Scientist: The target is a UPF0033 domain-containing protein from Nitrospirota.

Target sequence: MEVNNDGLRCPMPIARLGQMLLKAKVGDLLTVTATDPPFPSDIRAWCRMTGHTLVSLDESDPRHYVAVIRKEER

Starting nanobody, numbered sequentially: QVQLVESGGGLVQAGGSLRLSCAASGFTSDINIMGWYRQAPGKEREFVAAITSFLGSKYYADSVKGRFTISRDNAKNTVYLQMNSLKPEDTAVYYCAVLELGGDSDSGGKEYWGQGTQVTVSS

Computed backbone of the complex, before any changes:
């Protein structure tokens, strides 16, 4: 799923989730990639606080983290 | 309603330092990212630095890494940008911004901008 960033242009991968969530429907899978060291901890914390499901998080390549999130009903 | 007030801009010689502040009020969620962007005349606004509210993780543009430090005072809902080793190319209007990341559909993905503060670095 791609997101148009017509406003805030933040390179942080978790910021892109905000834009993706506005357009996503409950049950949609959102894929976020990152190279930044804080990302694995940030995405885990964000999912816990928001209630969205962290379906998978691939940390095998520290230069390319891949998280898959499922949007949950709130 | 989120309101952002920047301060701390000014004129400084190359090699000098400035500290920007951005006081925020009216947040509806504790899940957000606060950060700084800058825009020089005739150029697109570019990302400078950001910090998350939940873990305090810090992100920097490559052009400012090692020279700028972002920090946050949660008690005051204030974010700071310490700018050291300033260069003429850092000259720009610096904007504070907040991106709400809460799961609430009313606040998720919303972004808010301050009115900007001028930073001028003379050579």
């Amino acid at each position: 799923m791609e997101v148009n960033n017509d406003g805030l242009r933040c390179p942080m991968p978790i910021a892109r989730l905000g834009q993706m969530l506005l357009k996503a429907k409950v049950g949609d899978l959102l894929t976020v990639t990152a190279t930044d060291p804080p990302f694995p901890s940030d995405i885990r914390a964000w999912c816990r606080m928001t209630g969205h499901t962290l379906v998978s998080l691939d940390e095998s390549d520290p230069r390319h983290y891949v998280a898959v999130i499922r949007k949950e009903e709130r | 309603q989120v309101q952002l007030v920047e301060s701390g801009g000014g004129l400084v010689q190359a090699g000098g330092s400035l500290r920007l502040s951005c006081a925020a009020s009216g947040f509806t969620s504790d899940i957000n990212i606060m950060g700084w962007y800058r825009q020089a005349p005739g150029k697109e606004r570019e990302f400078v630095a950001a910090i998350t509210s939940f873990l305090g993780s810090k992100y920097y543009a490559d052009s400012v890494k090692g020279r700028f430090t972002i920090s946050r005072d949660n008690a005051k809902n204030t974010v700071y940008l310490q700018m050291n080793s300033l260069k003429p190319e850092d000259t720009a209007v610096y904007y504070c911004a907040v991106l709400e990341l809460g799961g609430d559909s009313d606040s998720g993905g919303k972004e808010y901008w301050g009115q900007g503060t001028q930073v001028t670095v003379s050579s």

All structures and binding effects discussed here are computed, and none is measured.

Is predicted binding lower or higher after changing the binder's Asp30 to Ser, Ile31 to Phe and Leu101 to Phe?

Colleague: Predicted to be much lower. Originally, Ile31 in CDR1 rests on target Met49 and Thr50, Leu101 in CDR3 on target Ile14 and Trp46, and Asp30 has no steady partner. The variant cannot be placed reliably, so the cause is unclear. The starting design remains the running best.

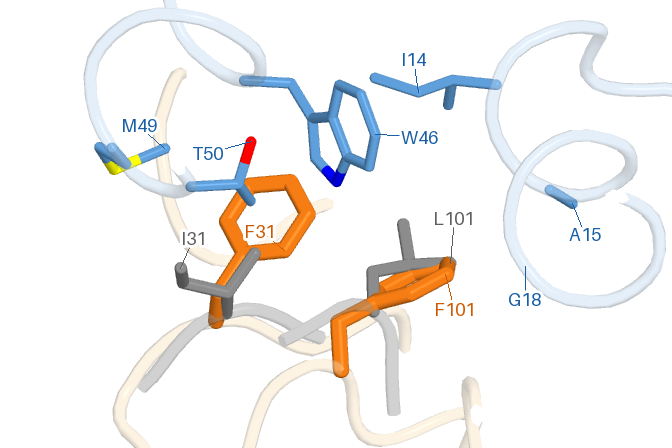
Leu101 to Phe and Ile31 to Phe, overlaid on the earlier pose near target Trp46 and Met49, with old side chains gray, new ones orange and target residues blue. Dashes in these pictures mark polar contacts in a single prediction; the text goes by what most predictions agree on, which may be fewer bonds.

Scientist: Would Ile31 to Phe, Leu55 to Ala and Gly103 to Pro raise or lower predicted binding?

Colleague: Lower it, most likely. Leu55 in CDR2 lies against target Ser41, Asp42 and Ala45, and Gly103's backbone hydrogen-bonds to target Arg74. With no trustworthy pose, what replaces those contacts is unknown.

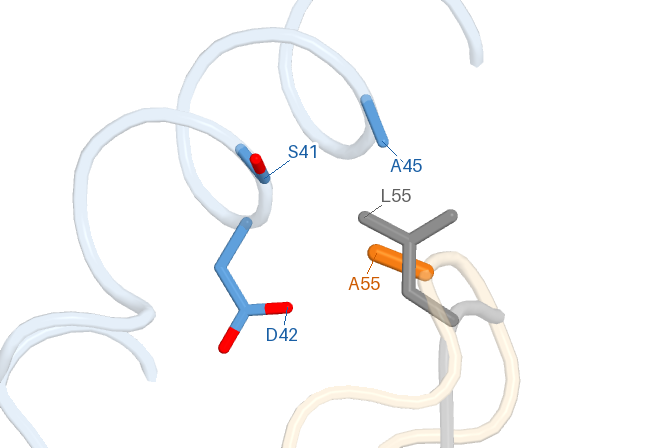
Leu55 to Ala beside target Ser41, Asp42 and Ala45.

Scientist: Are Leu55 to Ala, Leu101 to Phe and Glu111 to Tyr likely to make the binder stickier?

Colleague: Yes, it is predicted to be stickier. Ala55 still touches target Ser41 and Asp42, and the binder's Thr52 gains a hydrogen bond to Asp42, perhaps because the smaller alanine lets CDR2 settle closer. Phe101 keeps target Ile14 and Trp46, and Tyr111 keeps target Leu8, though each position loses a hydrogen bond. All three carry forward as the running best.

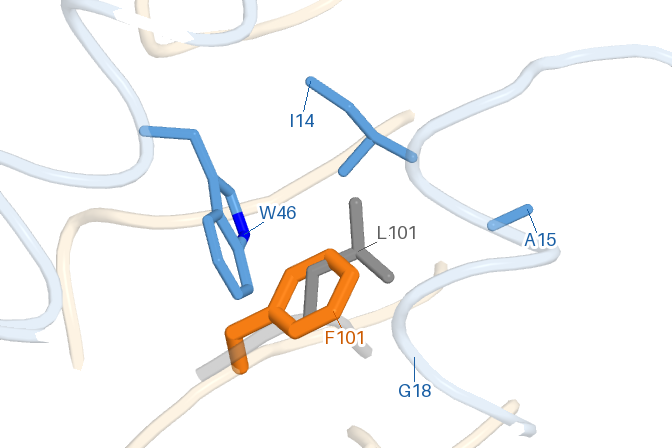
Leu101 to Phe near target Ile14 and Trp46.

Scientist: How would Tyr59 to Trp, Phe101 to Val and Ser107 to Phe change the interaction?

Colleague: They are predicted to weaken it. Trp59 in CDR2 keeps tyrosine's contacts and adds target Pro13, while Phe107 in CDR3 finds no lasting partner. Val101 regains a backbone hydrogen bond to target Trp46 but stops packing against it, which may be the cost of a short side chain.

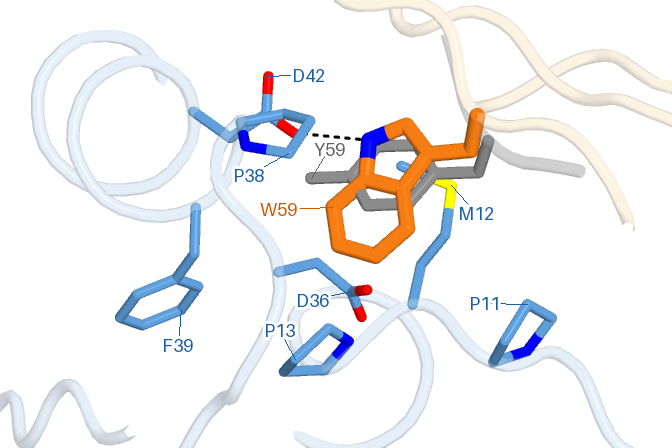
Tyr59 to Trp near target Met12, Pro13, Pro38 and Asp42.

Scientist: Are Asp30 to Ser, Ala55 to Leu and Tyr111 to Glu expected to make it stick better?

Colleague: No, predicted binding is far worse, with no dependable pose. This undoes two accepted substitutions while retaining Phe101. That suggests Ala55 or Tyr111 matters, although Ser30 complicates the comparison.

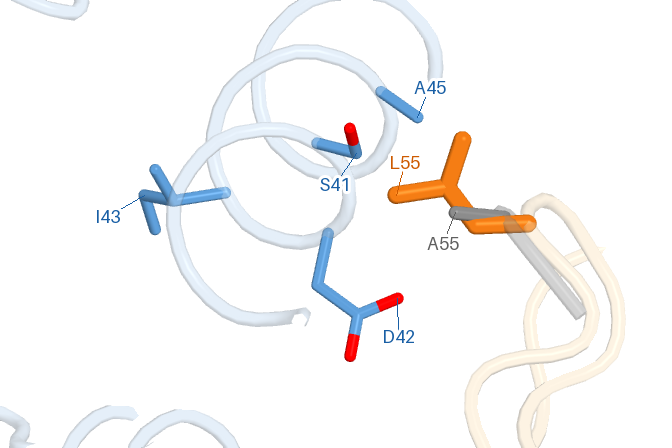
Ala55 to Leu, overlaid on the earlier pose beside target Ser41, Asp42 and Ala45.

Scientist: Does the variant with Ile31 to Thr, Thr52 to Ser and Ser107 to Ala outperform the running best?

Colleague: No, it underperforms in the prediction. Thr31 keeps target Met49 but loses Thr50. Ser52 still hydrogen-bonds to target Asp42 but, lacking threonine's methyl, no longer packs there. Ala107 picks up target Leu21, which may not offset those losses.

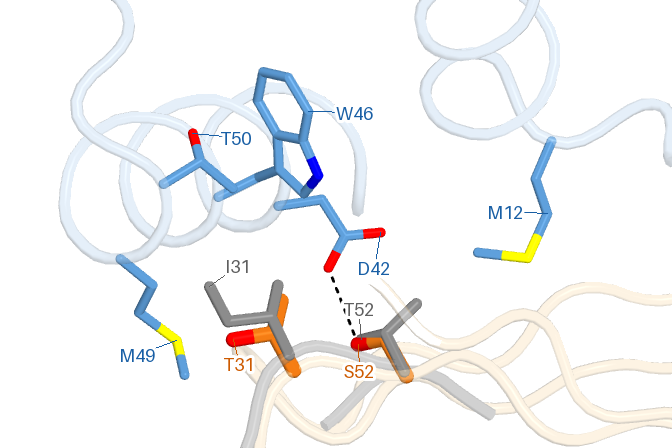
Ile31 to Thr and Thr52 to Ser near target Asp42, Met49 and Thr50.

Scientist: Is predicted binding lower or higher after Phe54 to Leu, Ser57 to Ala and Phe101 to Ile?

Colleague: Predicted to be much lower. Phe54 in CDR2 covers target Ile14, Asp42, Ala45 and Trp46, and Ser57 hydrogen-bonds to Asp42. No clear pose emerges, but removing a hydroxyl and both aromatic rings beside target Trp46 is plausibly costly.

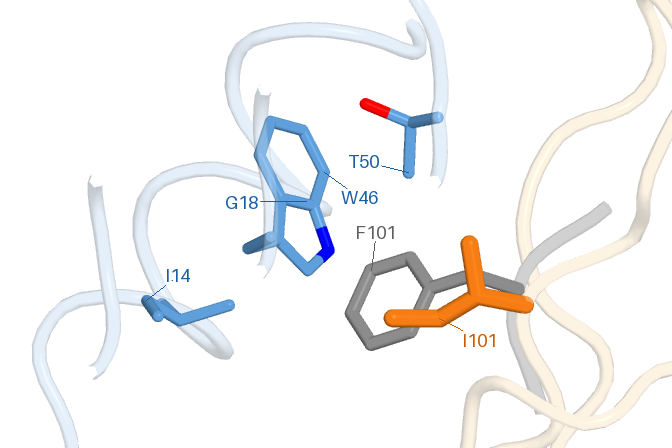
Phe101 to Ile, overlaid on the earlier pose near target Ile14 and Trp46.

Scientist: Would Ile31 to Thr, Phe101 to Leu and Ser107 to Arg raise or lower predicted binding?

Colleague: Lower it, most likely. Thr31 trades target Met49 for Trp46, and Arg107 makes no stable contact. Leu101 recovers its backbone hydrogen bond to target Trp46 but loses Ile14. As with valine, that bond comes with reduced packing, hinting that a ring suits position 101.

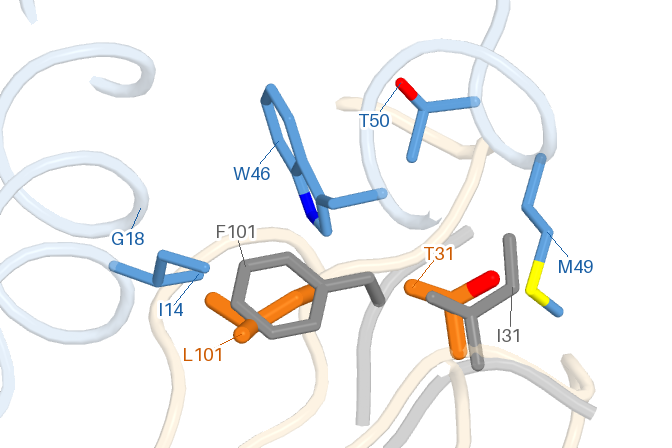
Phe101 to Leu and Ile31 to Thr near target Ile14, Trp46 and Met49.

Scientist: Are Ile31 to Phe, Ile33 to Tyr and Tyr111 to Ser likely to make it stickier?

Colleague: No, it is predicted to be far less sticky. The binder shifts, Phe31 reaches only target Met49, and little Ser111 loses target Leu8. Tyr33 in CDR1 adds target Ile14 to its Met12 contact, while Phe54 loses Ile14 and Trp46. The bulkier tyrosine may be crowding that patch.

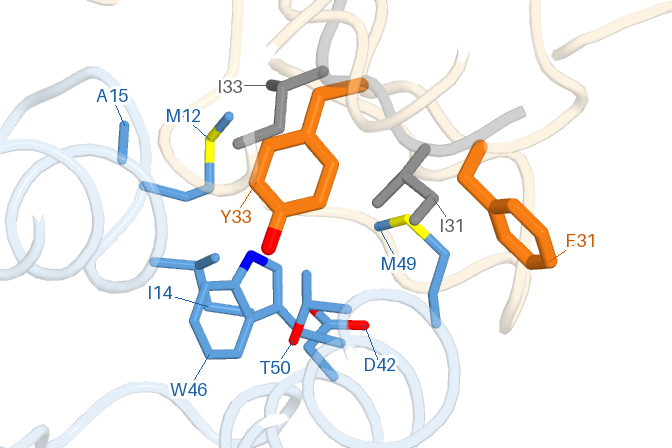
Ile31 to Phe and Ile33 to Tyr near target Met12, Ile14 and Met49.

Scientist: How would Asp30 to Ser, Ile31 to Phe and Gly103 to Pro change the interaction?

Colleague: They are predicted to strengthen it, and this becomes the running best. The pose shifts, and position 31 leaves target Met49 and Thr50 for Ile14, Asp42, Ala45 and Trp46, taking over part of Phe54's mostly nonpolar patch. Pro103 makes a backbone hydrogen bond to target Arg74, possibly helped by a stiffer loop. Ser30, like aspartate, only grazes target Met49. Each substitution appeared in a losing variant earlier, so context seems to matter.

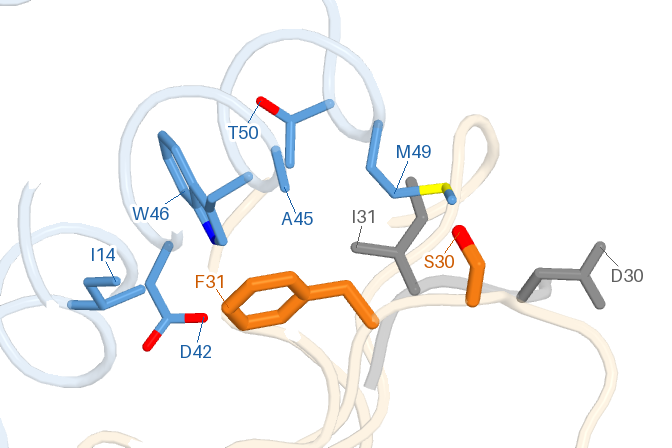
Ile31 to Phe and Asp30 to Ser near target Ile14, Ala45, Trp46 and Met49.

Scientist: Are Phe31 to Tyr, Ile33 to Thr and Thr52 to Glu expected to make it stick better?

Colleague: No, predicted binding is much worse, and the pose is uncertain. Ile33 and Thr52 both sit against target Met12, and Thr52 hydrogen-bonds to target Asp42. Glutamate could repel that aspartate, while the other substitutions add polarity at largely greasy contacts.

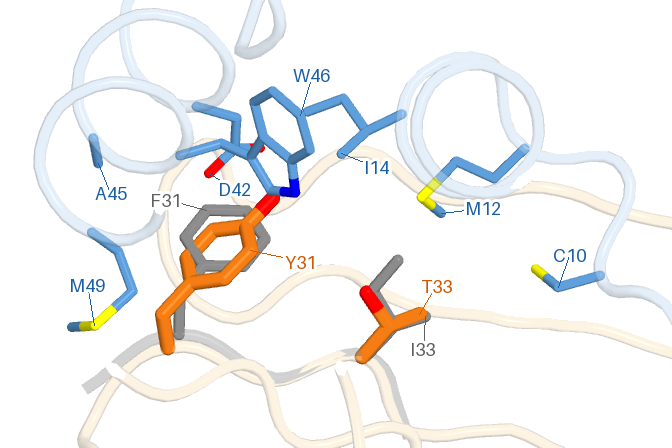
Phe31 to Tyr and Ile33 to Thr, overlaid on the earlier pose near target Met12, Ile14 and Trp46.

Scientist: Does the variant with Phe31 to Ile, Ala55 to Thr and Gly108 to Gln outperform the running best?

Colleague: No, it is predicted to underperform. The pose moves, with Ile31 returning to target Met49 and Thr50, and Phe54 to target Ile14 and Trp46. Thr55 hydrogen-bonds to target Asp42 but loses Pro38. Gln108 in CDR3 gains hydrogen bonds to target His52 and Arg74, apparently too little to repay the rearrangement.

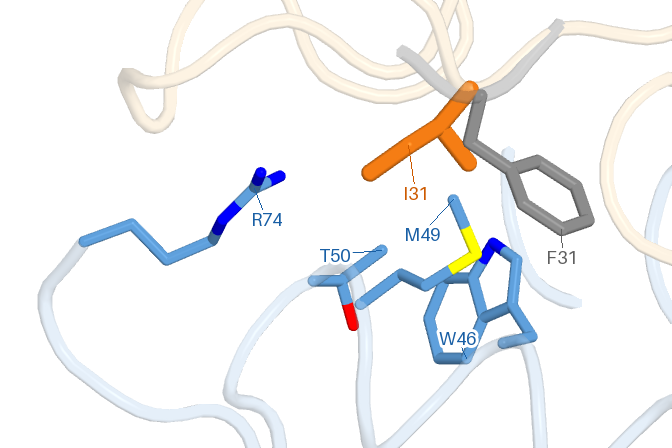
Phe31 to Ile near target Met49 and Thr50, with the old binder overlaid on the new pose.

Scientist: Is predicted binding lower or higher after Pro103 to Leu, Ser105 to Gly and Ser107 to Val?

Colleague: Far lower, by prediction. Positions 103 and 105 both lose backbone hydrogen bonds to target Arg74. Position 107 exchanges target Leu21 and a hydrogen bond to His52 for Gly18 and Gln19. The binder shifts and Phe31 slips toward target Met49, so a loosened CDR3 may unsettle CDR1 too.

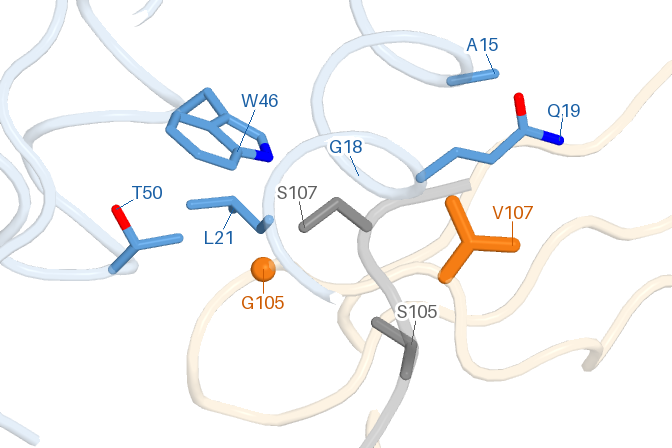
Ser107 to Val and Ser105 to Gly near target Gly18, Gln19 and Leu21, with the old binder overlaid on the new pose.

Scientist: Would Phe31 to Leu, Ser57 to Lys and Ser107 to Pro raise or lower predicted binding?

Colleague: They are expected to lower it sharply, with no reliable pose to inspect. Ser57 holds target Asp42 through both backbone and side chain, and lysine may be too long there despite its complementary charge. The variant also sacrifices Phe31's ring and Ser107's hydroxyl.

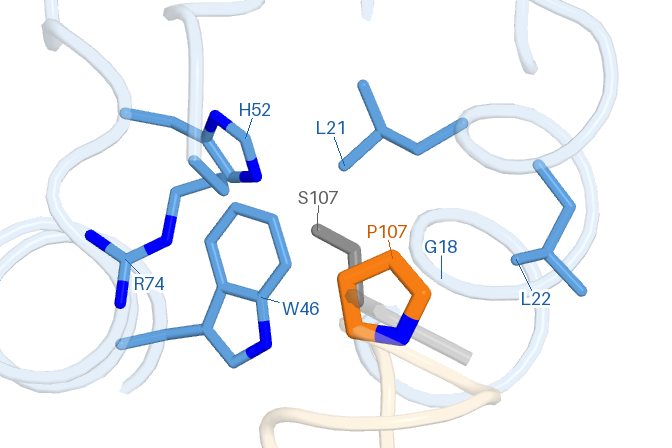
Ser107 to Pro near target Leu21 and His52.

Scientist: Are Phe54 to Asp, Ser57 to Asn and Tyr59 to Lys likely to make it stickier?

Colleague: No, it is predicted to be much less sticky, and the placement is unresolved. Phe54 lies against target Ser41, Asp42 and Ala45, where another negative charge seems unwelcome. Asn57 may disturb serine's bonds to Asp42, and Lys59 removes a ring from nonpolar target Pro11, Met12 and Pro13.

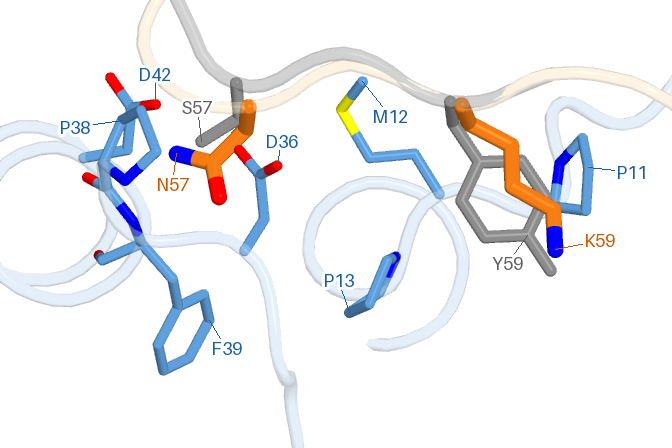
Ser57 to Asn and Tyr59 to Lys, overlaid on the earlier pose near target Met12, Pro13 and Asp42.

Scientist: How would Phe31 to Asp, Ser105 to Leu and Ser107 to Val change the interaction?

Colleague: They are predicted to weaken it greatly. Asp31 gives up the ring's whole patch and touches only target Met49, as might be expected of a charge facing nonpolar residues. Leu105 and Pro103 both lose their bonds to target Arg74. Val107 adds target Leu22, but cannot replace serine's hydrogen bond to target His52.

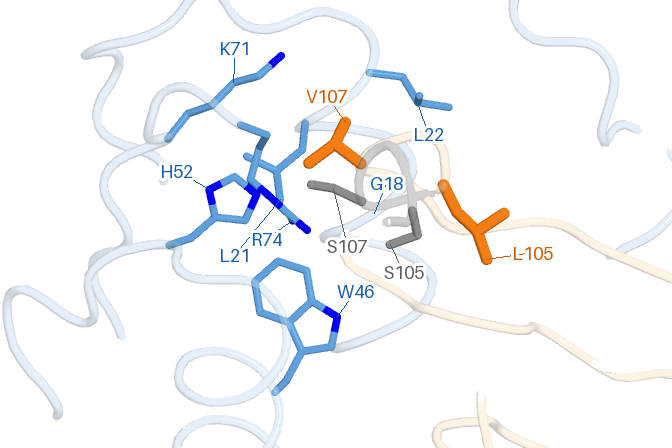
Ser107 to Val and Ser105 to Leu near target Leu21, Leu22, His52 and Arg74.

Scientist: Are Ala55 to Ile, Ser57 to Gly and Gly102 to Leu expected to make it stick better?

Colleague: No, predicted binding is far worse, without a credible pose. Ala55 fits against target Pro38 while its backbone bonds to target Asp42, so isoleucine may crowd that turn. Gly57 removes a hydroxyl bonded to Asp42, and Leu102 adds bulk where CDR3 only brushes the target.

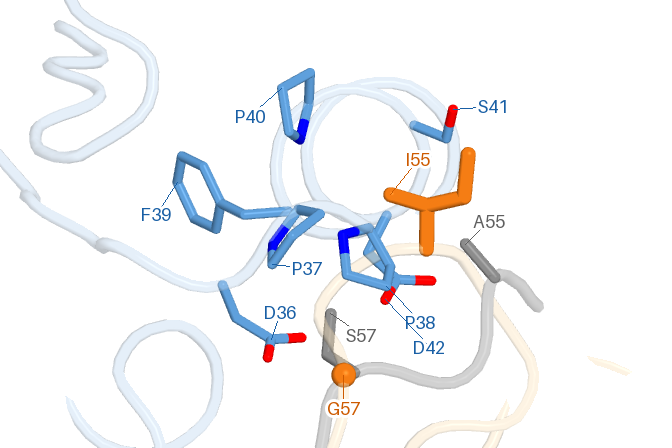
Ala55 to Ile and Ser57 to Gly, overlaid on the earlier pose near target Pro38 and Asp42.

Scientist: Does the Phe101 to Tyr variant outperform the running best?

Colleague: Yes, it is predicted to, and it carries forward. Tyr101 packs against target Trp46 as phenylalanine does. Phe31 gains target Met49, and Ser107's hydrogen bond moves from target His52 to the backbone of Gly18. The gain belongs to this lone substitution, but the new hydroxyl shows no bond to the target, so the contacts don't fully explain it.

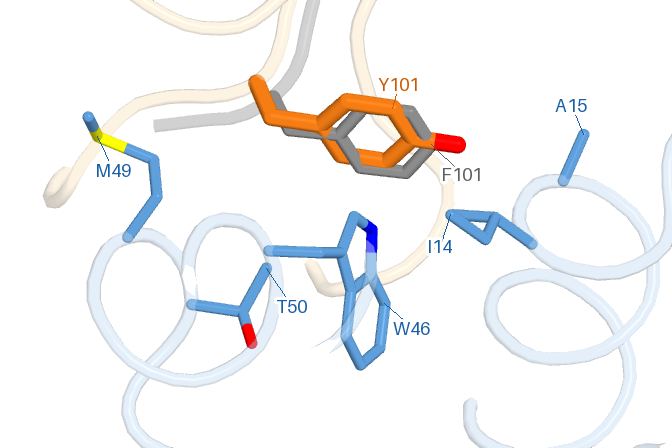
Phe101 to Tyr near target Ile14, Trp46 and Met49.

Scientist: Which design is best overall?

Colleague: That one, with a confidently modelled interface and far better predicted binding than the start. It carries Asp30 to Ser, Ile31 to Phe, Leu55 to Ala, Leu101 to Tyr, Gly103 to Pro and Glu111 to Tyr.

Final sequence: QVQLVESGGGLVQAGGSLRLSCAASGFTSSFNIMGWYRQAPGKEREFVAAITSFAGSKYYADSVKGRFTISRDNAKNTVYLQMNSLKPEDTAVYYCAVLEYGPDSDSGGKYYWGQGTQVTVSS

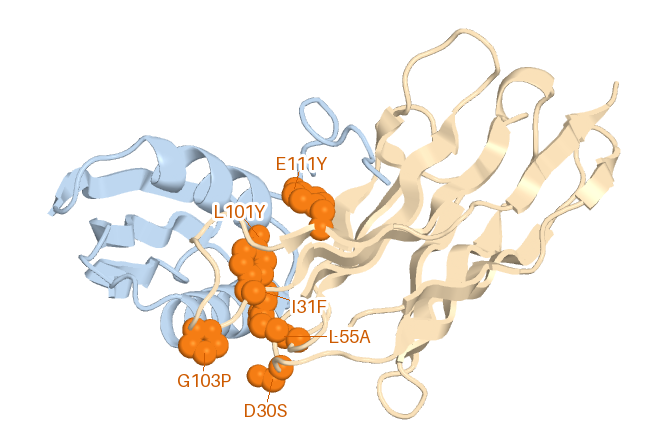
The whole final complex, with the target pale blue, the binder pale orange and side chains that differ from the start as orange spheres.

Scientist: What does this target want from a binder?

Colleague: The predictions favor aromatic rings around target Trp46: Phe31, which also covers target Ala45 and Met49, and Tyr101. Around target Asp42, they favor hydroxyls at Thr52 and Ser57, a small Ala55 that fits beside target Pro38, and Phe54 against the helix. Ile33, Tyr59 and the framework's Tyr37, Phe47 and Trp113 supply nonpolar surface for the target loop from Leu8 to Pro13. In CDR3, Pro103 and Ser105 present backbone to target Arg74, with a small, polar Ser107 nearby.

The predictions disfavor acidic residues at binder positions 31, 52 and 54, extra bulk at 33, 55 and 57, aliphatic replacements at 101, and disruption of the Arg74 contacts. These are inferences from grouped substitutions, since only Phe101 to Tyr is tested alone.